Side-chain swaps in an antibody Fv against a coiled coil protein

The target is a coiled coil domain-containing protein from Acidobacteriota.

Target sequence: MFEKRKAYESNLEAQLAMWKADIDVLRAKAGRAEVSAKVQYDKTIDSLERTHAEAGQRLHSLQEAGDETWESLKTGTEKAWTELRDLFHHSRGKH

Starting Fv, numbered sequentially along each chain: VH: QVQLQESGPGLVKPSETLSLTCAVSGYSIESLYSWGWIRQPPGKGLEWIGSIYLSRVPMYNPSLKSRVTISVDTSKNQFSLKLSSVTAADTAVYYCAGSEFDVDDFDNWGQGTLVTVSS VL: QSVLTQPPSVSAAPGQKVTISCSGSSSNTGSLYQSWYQQLPGTAPKLLIYDNDERPSGIPDRFSGSKSGTSATLGITGLQTGDEADYYCGTSDIFGVWVFGGGTKLEIK

The two are predicted to dock like this:
């Protein structure tokens, strides 16, 4: 009976998985980089991993919440997804 | 520079599966690009079909989601589209496209390939 | 699904300027960045503006973008006959679901 809630949570989870894949690619790039470039990659990756882990904890709390609590957690969760999306956006190399 | 080229049958019968491949050159498909499919019915606008991140995580247009599969073949440096149960409404030019990092834009596009759904 | 609304067409003379609007709805939650695409007749779309107001390399500065809330505007000055094309706005939401506007035909008269 909570198909809207489950679909919403599934979409959040899919996006989180995409960001995890992005971090994994950045880590592979860091492993092949020169020492000075590796330092910058590592700082970026550490920041992304920390924010990603925090988003994962919010998703877990959202998934465990009862219906009333779920609505109150939704806004903070959306803020966390927006923040992580913005963080990946800022780490992007644009020409 | 990244170059994209669509390929596949130009004619598909109703109720069958539309299948297209995008060949990527100039870059590894395992880069930080997301890879997507956009279509355009003749004389109409652009419609995003779906994208796949880093060969692993697909995202689909909700209006098409039940009929769409996007997949990657890293050994061939290609990604693909399958659209099942087609009708005449699926006749369109199909573009493959890529975007660095996130899906905030599509900065590389193929030439497009017309797929006609007809008996 | 989100909706982006564009005027069907705009027109102006060579040398003039035009703006093309792109109006979103409140259902575009988390859509921070819009992009614009130029589609010349018979060709694939090309990225024209990204991140609301940035130009890719090779795009002249007579093309400009802006965004306020869920509404975005493409500006084109010094219009040339080669600018006659369809123009699309696009954005994605926090889930990564993409939407394009319906497109605007620019006619140069």
């Amino acid at each position: 009976m909570f198909e809207k809630r489950k679909a919403y949570e599934s979409n959040l989870e899919a996006q989180l998985a995409m960001w995890k894949a992005d971090i994994d690619v950045l880590r592979a790039k860091a492993g092949r980089a020169e020492v000075s470039a590796k330092v910058q990659y590592d700082k970026t990756i550490d920041s992304l991993e920390r924010t990603h882990a925090e988003a994962g904890q919010r998703l877990h709390s959202l998934q465990e919440a009862g219906d009333e609590t779920w609505e109150s957690l939704k806004t903070g969760t959306e803020k966390a997804w927006t923040e992580l999306r913005d963080l990946f956006h800022h780490s992007r190399g644009k020409h | 520079q990244v170059q994209l080229q669509e390929s596949g049958p130009g004619l598909v019968k109703p109720s069958e599966t539309l299948s297209l491949t995008c060949a990527v050159s100039g870059y590894s498909i395992e880069s930080l690009y997301s890879w997507g499919w956009i279509r355009q019915p003749p004389g109409k606008g652009l419609e995003w079909i779906g994208s796949i991140y880093l060969s692993r995580v697909p995202m689909y247009n909700p209006s098409l989601k039940s009929r769409v599969t996007i997949s990657v073949d890293t050994s061939k440096n290609q990604f693909s589209l399958k659209l099942s149960s087609v009708t005449a409404a699926d006749t369109a030019v199909y573009y493959c496209a890529g975007s660095e990092f996130d899906v905030d834009d599509f900065d590389n596009w193929g030439q497009g390939t017309l797929v006609t759904v007809s008996s | 699904q989100s909706v982006l609304t564009q005027p069907p067409s705009v027109s102006a003379a060579p040398g003039q300027k035009v703006t093309i609007s792109c109006s979103g709805s409140s259902s575009n939650t988390g859509s921070l960045y819009q992009s614009w695409y130029q589609q010349l007749p018979g060709t694939a779309p090309k990225l024209l503006i990204y991140d609301n107001d940035e130009r890719p390399s090779g795009i002249p500065d007579r093309f400009s973008g802006s965004k306020s809330g869920t509404s975005a505007t493409l500006g084109i000055t010094g219009l040339q006959t080669g600018d006659e094309a369809d123009y699309y706005c696009g954005t994605s939401d926090i889930f990564g679901v993409w939407v394009f506007g319906g497109g605007t035909k620019l006619e140069i008269k």

All structures and binding outcomes described here are predictions from modeled complexes, and none is measured.

The first step, VH F101→R, likely leaves complex formation unaffected. The CDR-H3 phenylalanine only grazes target R92, and the arginine brushes target R92 through H95 just as lightly. Neither is much engaged in this pose, which may explain why a charge can replace a ring. The starting design remains the reference, the best design so far and the basis for the next swap.

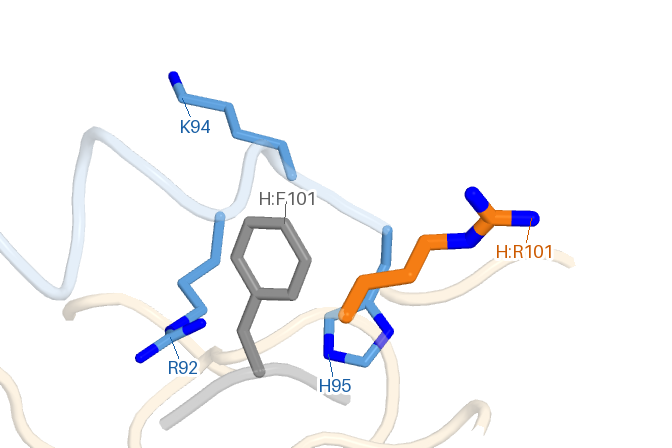
VH F101→R near target R92, K94 and H95, with the old binder laid onto the new pose, the old side chain in gray, the new in orange and target residues in blue. Dashes in these pictures mark polar contacts in a single prediction; the text goes by what most predictions agree on, which may be fewer bonds.

For VL S92→R, the predicted binding outlook is strongly positive. The CDR-L3 serine hydrogen-bonds to target R85 through both backbone and side chain. The arginine gives up these bonds and lies near the like charge of target R92, so its own contacts do not explain the gain. The pose shifts, however, and VH Y33 in CDR-H1 now hydrogen-bonds to target D22 and rests against D22 and V25. This new footing plausibly outweighs the loss of the VH D104 bonds to target R85 and H89 and of the VL L32 contact with target T82. The variant becomes the reference.

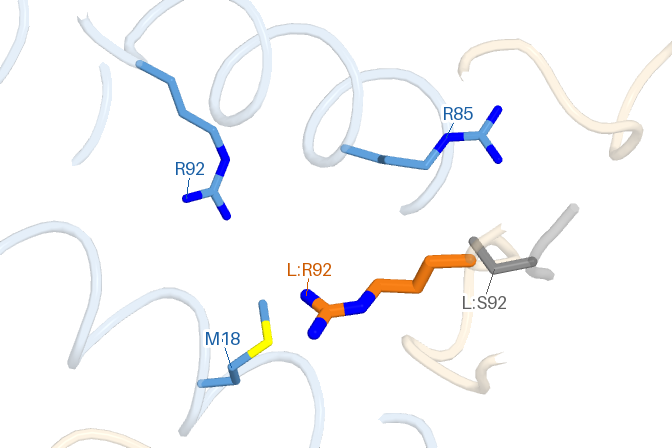
VL S92→R with target M18, R85 and R92.

Relative to that reference, VH F101→L/VH D102→S/VL Y33→L is likely very detrimental to binding. In the shifted pose, VH F101 lies against target D22, V25, L26, K29 and R92, with a backbone hydrogen bond to the last. VH D102 pairs with target K29 and bonds to the G93 backbone, while VL Y33 in CDR-L1 bonds to target D86 and leans on H89. The variant has no reliable pose. Removing two rings and a charge may undermine both loops, but no single swap can be blamed.

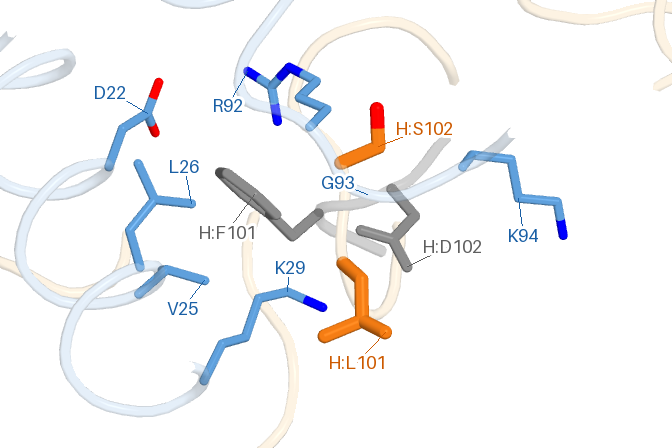
VH F101→L/VH D102→S laid onto the earlier design's pose, with target D22, V25, L26, K29 and R92 to K94.

Given VH P58→T, the variant is expected to roughly equal the reference in binding. Neither residue at this CDR-H2 position keeps a lasting contact with the target, and the loop seems not to need proline's rigidity. The swap is not carried forward.

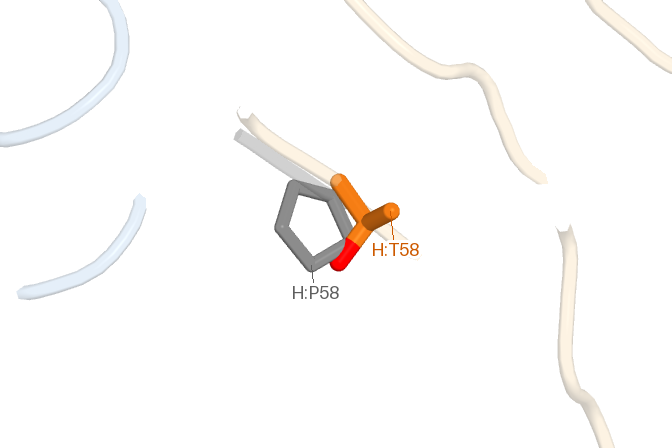
VH P58→T, with no target residue close enough to be drawn.

The VL R92→T swap is predicted to reduce affinity sharply. Threonine, a small hydroxyl residue like the original serine, restores a hydrogen bond to target R85, and VH D104 regains its bonds to target R85 and H89. Meanwhile VH Y33 loses its hold on target V25 and R92, and VH M59 leaves target M18. The arrangement that arginine supports therefore appears more valuable than the recovered polar bonds, and the arginine stays.

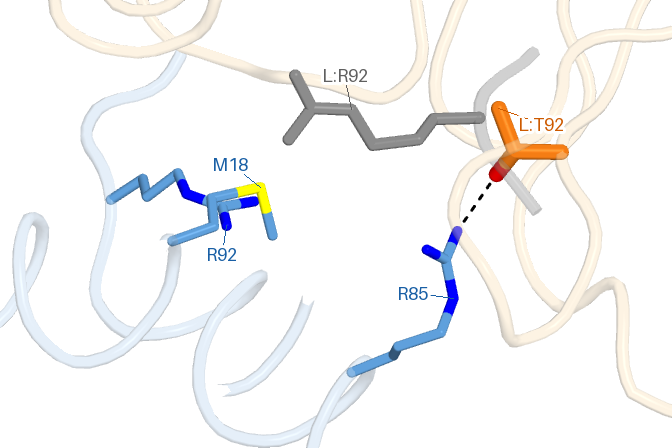
VL R92→T with target M18, R85 and R92.

VL F95→T likely makes little difference to complex formation. The CDR-L3 phenylalanine covers target Y8, N11 and L12, and threonine still reaches Y8 and L12. Contacts of VH M59 with target M18 and of VL I94 with target E78 also lapse at no evident cost. A modest nonpolar surface may be enough for this patch. The reference keeps its phenylalanine.

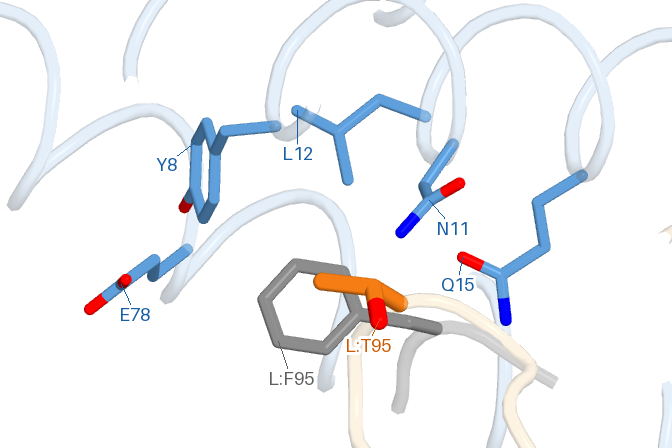
VL F95→T with target Y8, N11, L12, Q15 and E78.

For VH L54→F/VH F101→V/VL Y33→N, the predicted binding outlook is strongly negative. In the reference, VH L54 of CDR-H2 fits against the small nonpolar target residues A21 and V25, where phenylalanine may be too bulky. Valine probably cannot span the surface from target D22 to R92 that VH F101 covers, and asparagine is short for tyrosine's reach to target D86 and H89. These explanations remain conjectural, because the variant adopts no dependable pose.

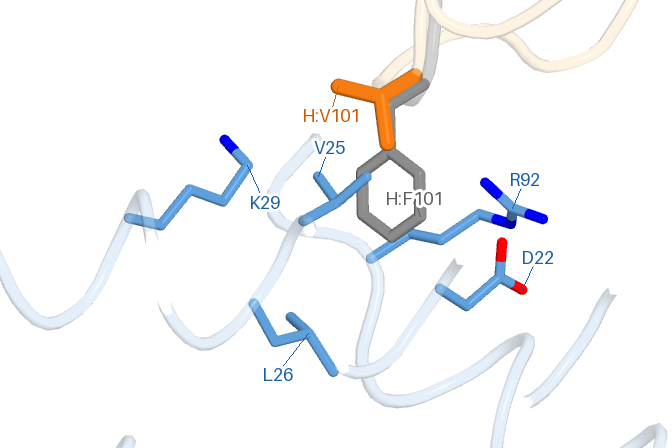
VH F101→V laid onto the earlier design's pose, with target D22, V25, L26, K29 and R92.

Compared with the reference, VH Y53→W/VH D102→N/VL E54→L is likely very harmful to binding. VH Y53 in CDR-H2 sits on target M18, whereas the tryptophan meets D22 in a shifted pose. Without its charge, VH position 102 trades target K29 and G93 for D22, F88 and the H90 backbone. VL E54 in CDR-L2 only skims target H95, and the leucine finds no steady partner. VH L32 gains target K29, but VH Y33 loses D22 and V25, suggesting that the new contacts come at the price of a better placement.

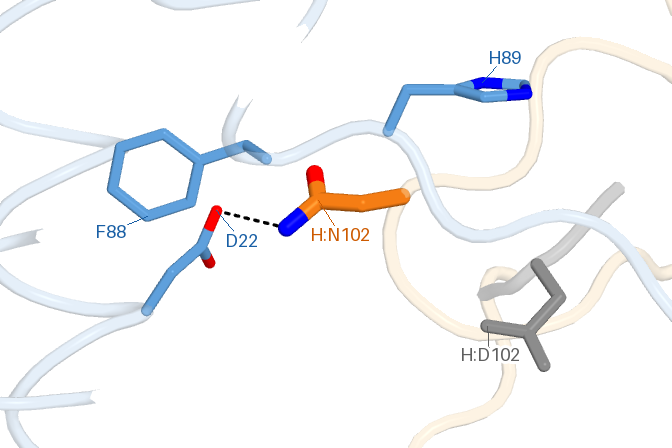
VH D102→N with target D22, F88 and H89, the old binder laid onto the new pose.

Given VH D104→Q/VL Y33→K/VL D51→T, the variant is expected to fall far short of the reference in binding. The original residues hold one stretch of target helix: VH D104 forms a salt bridge with target R92, VL Y33 engages D86 and H89, and VL D51 in CDR-L2 hydrogen-bonds to H89. Removing two acids and adding a lysine plausibly suits this arginine-bearing stretch poorly, although there is no trustworthy pose in which to check.

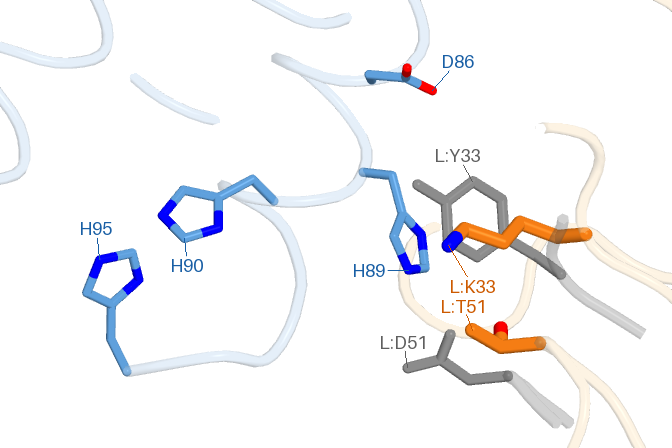
VL Y33→K/VL D51→T with target D86, H89, H90 and H95.

The combination VH Y53→V/VH V57→L/VH D104→Y is predicted to lower affinity greatly. Valine at VH 53 no longer reaches target M18. Leucine at VH 57 scarcely meets target A17, where valine lay against both A17 and M18. Tyrosine at VH 104 still touches target R92 but cannot form the salt bridge. The pose moves, and VH Y33 and VH F101 lose their hydrogen bonds to target R92. Poorer nonpolar fit and the missing charge may both contribute.

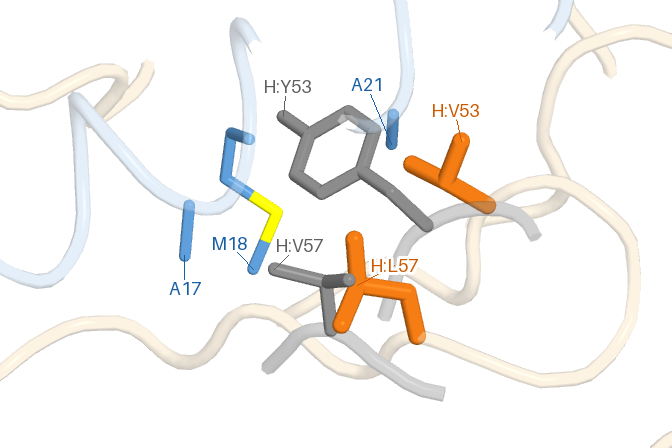
VH Y53→V/VH V57→L with target A17, M18 and A21.

VH Y53→W/VL R92→F/VL D93→Y likely disfavors complex formation to a large degree. The tryptophan keeps target M18 and adds Q15. The phenylalanine lies against target Q15 and R85, bonding to the latter through its backbone, while VL 93 stays marginal as either residue. Locally this looks reasonable, but the pose shifts, VH D104 returns to target R85 and H89, and VH Y33 leaves target D22 and V25. The resemblance to VL R92→T points to loss of the arginine, though this step does not isolate it.

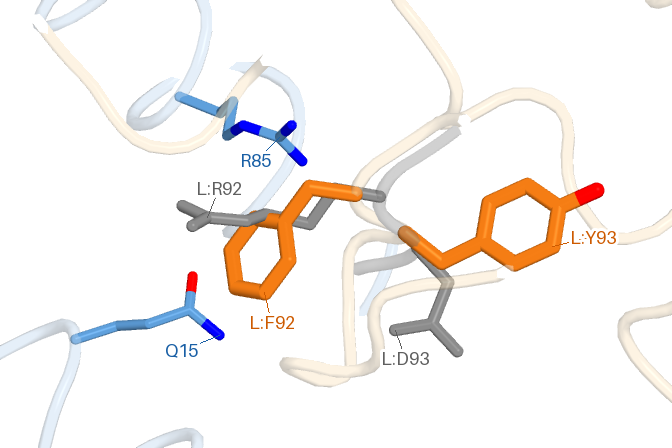
VL R92→F/VL D93→Y with target Q15 and R85, the old binder laid onto the new pose.

For VH Y53→F/VH F101→M/VH D102→N, the binding outlook is likely negative. Phenylalanine preserves the contact with target M18, which evidently needs no hydroxyl. Methionine, however, exchanges the broad footprint of VH F101 for target G93 alone, and asparagine gives up the bonds to target K29 and G93 for glancing contacts with H89, R92 and H95. The two CDR-H3 swaps thus seem the more probable source of the decline.

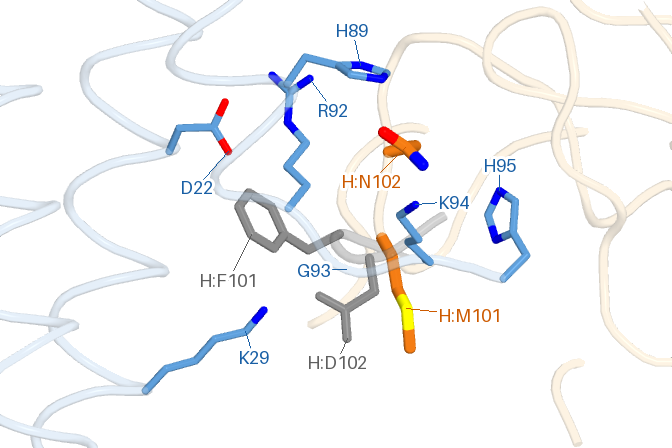
VH F101→M/VH D102→N with target D22, K29, H89 and R92 to H95.

Relative to the reference, VH L54→P/VH F101→K/VL L32→Y is likely highly detrimental to binding. No credible pose emerges, so the causes can only be inferred. Proline may distort CDR-H2 where leucine meets target A21 and V25, and tyrosine adds bulk where VL L32 in CDR-L1 touches target R85. Lysine would replace a ring with a positive charge near target K29 and R92. Arginine is tolerated at VH 101 in the first step, but in a pose where that position is hardly engaged.

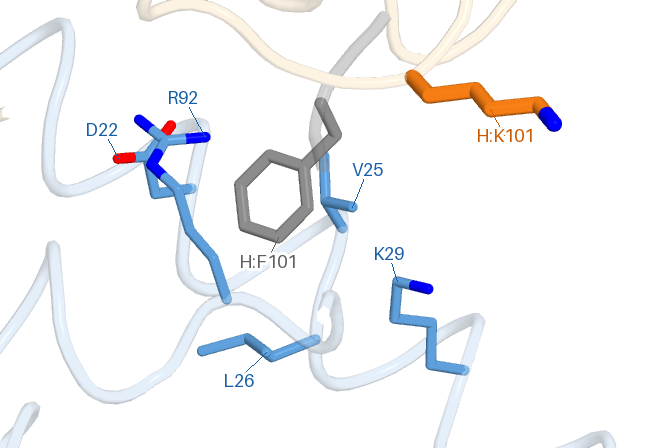
VH F101→K laid onto the earlier design's pose, with target D22, V25, L26, K29 and R92.

Given VH W35→S/VH F101→W/VL L32→N, the variant is expected to surpass the reference in binding. Tryptophan retains phenylalanine's contacts with target D22, V25, L26, K29 and R92, including the backbone hydrogen bond, and its larger ring may cover them more fully. VH 35 in CDR-H1 has no steady target contact before or after, and the asparagine at VL 32 largely withdraws from target R85. The gain comes despite loss of the salt bridge between VH D102 and target K29, and of packing by VH Y33 on target V25 and VH D104 on target R92. Credit cannot be divided among the swaps, and all three enter the new reference.

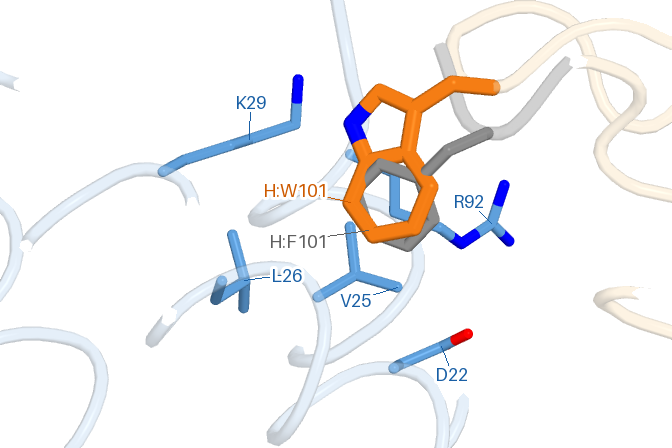
VH F101→W with target D22, V25, L26, K29 and R92.

The VH R56→G swap is predicted to weaken affinity severely. This CDR-H2 arginine lies along target A21 and forms a salt bridge with D24, and glycine can do neither. The pose shifts, separating VH Y33 from target D22 and VH L54 from target A21. The arginine therefore appears to anchor its neighbors as well, although glycine's flexibility may add to the damage. The swap is discarded.

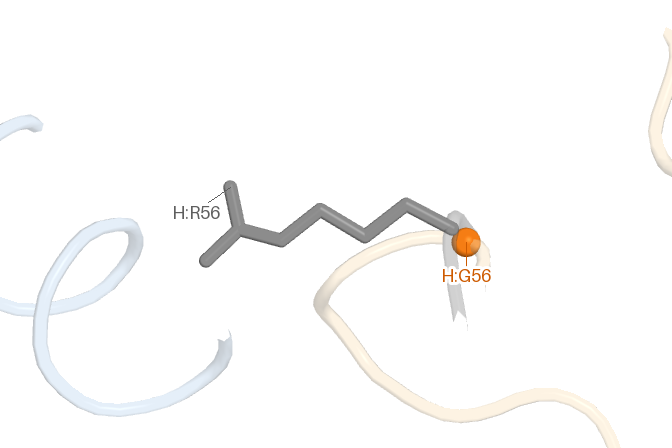
VH R56→G, with the old binder laid onto the new pose and no target residue close enough to be drawn.

The best design overall carries VH W35→S/VH F101→W/VL L32→N/VL S92→R. It is predicted to bind far better than the starting Fv, and its interface is modeled with confidence.

Final sequence: VH: QVQLQESGPGLVKPSETLSLTCAVSGYSIESLYSSGWIRQPPGKGLEWIGSIYLSRVPMYNPSLKSRVTISVDTSKNQFSLKLSSVTAADTAVYYCAGSEWDVDDFDNWGQGTLVTVSS VL: QSVLTQPPSVSAAPGQKVTISCSGSSSNTGSNYQSWYQQLPGTAPKLLIYDNDERPSGIPDRFSGSKSGTSATLGITGLQTGDEADYYCGTRDIFGVWVFGGGTKLEIK

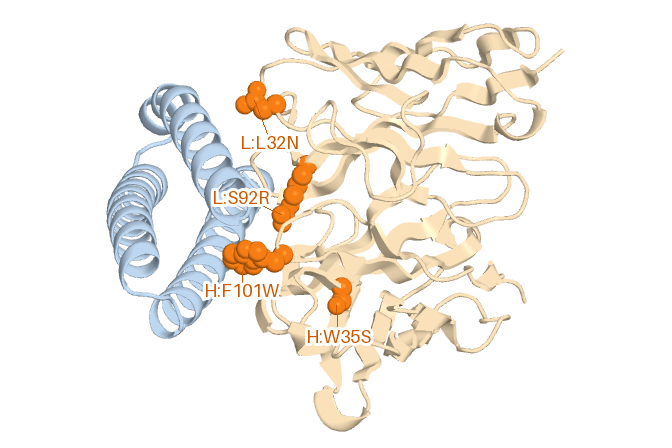
The whole final complex, with the target in pale blue, the binder in pale orange and the side chains that differ from the start as orange spheres.

Taken together, the predictions favor arginine at VL 92 over serine or threonine. It rests on target M18 in the final complex and seems to support a pose in which VH Y33 hydrogen-bonds to both target D22 and R92. Within that pose, the favored designs have a large aromatic residue at VH 101, spanning target D22, V25, L26, K29 and R92. In CDR-H2 they keep arginine at VH 56 for target D24, with a ring at VH 53 and aliphatic side chains at VH 54 and 57 for the nonpolar strip of target A17, M18, A21 and V25. They also retain VL Y33 and VL D51 as hydrogen-bonding partners for target D86 and H89. Of these preferences, only the two arginines are supported by single swaps.

VH 58 and VL 95 each accept threonine with little predicted effect. The predictions argue against removing either arginine and, less directly, against nonaromatic residues at VH 101 or VL 33 and the loss of the acids at VH 102 and 104. They also caution against pursuing extra bonds to target R85 when these draw VH Y33 away from the target.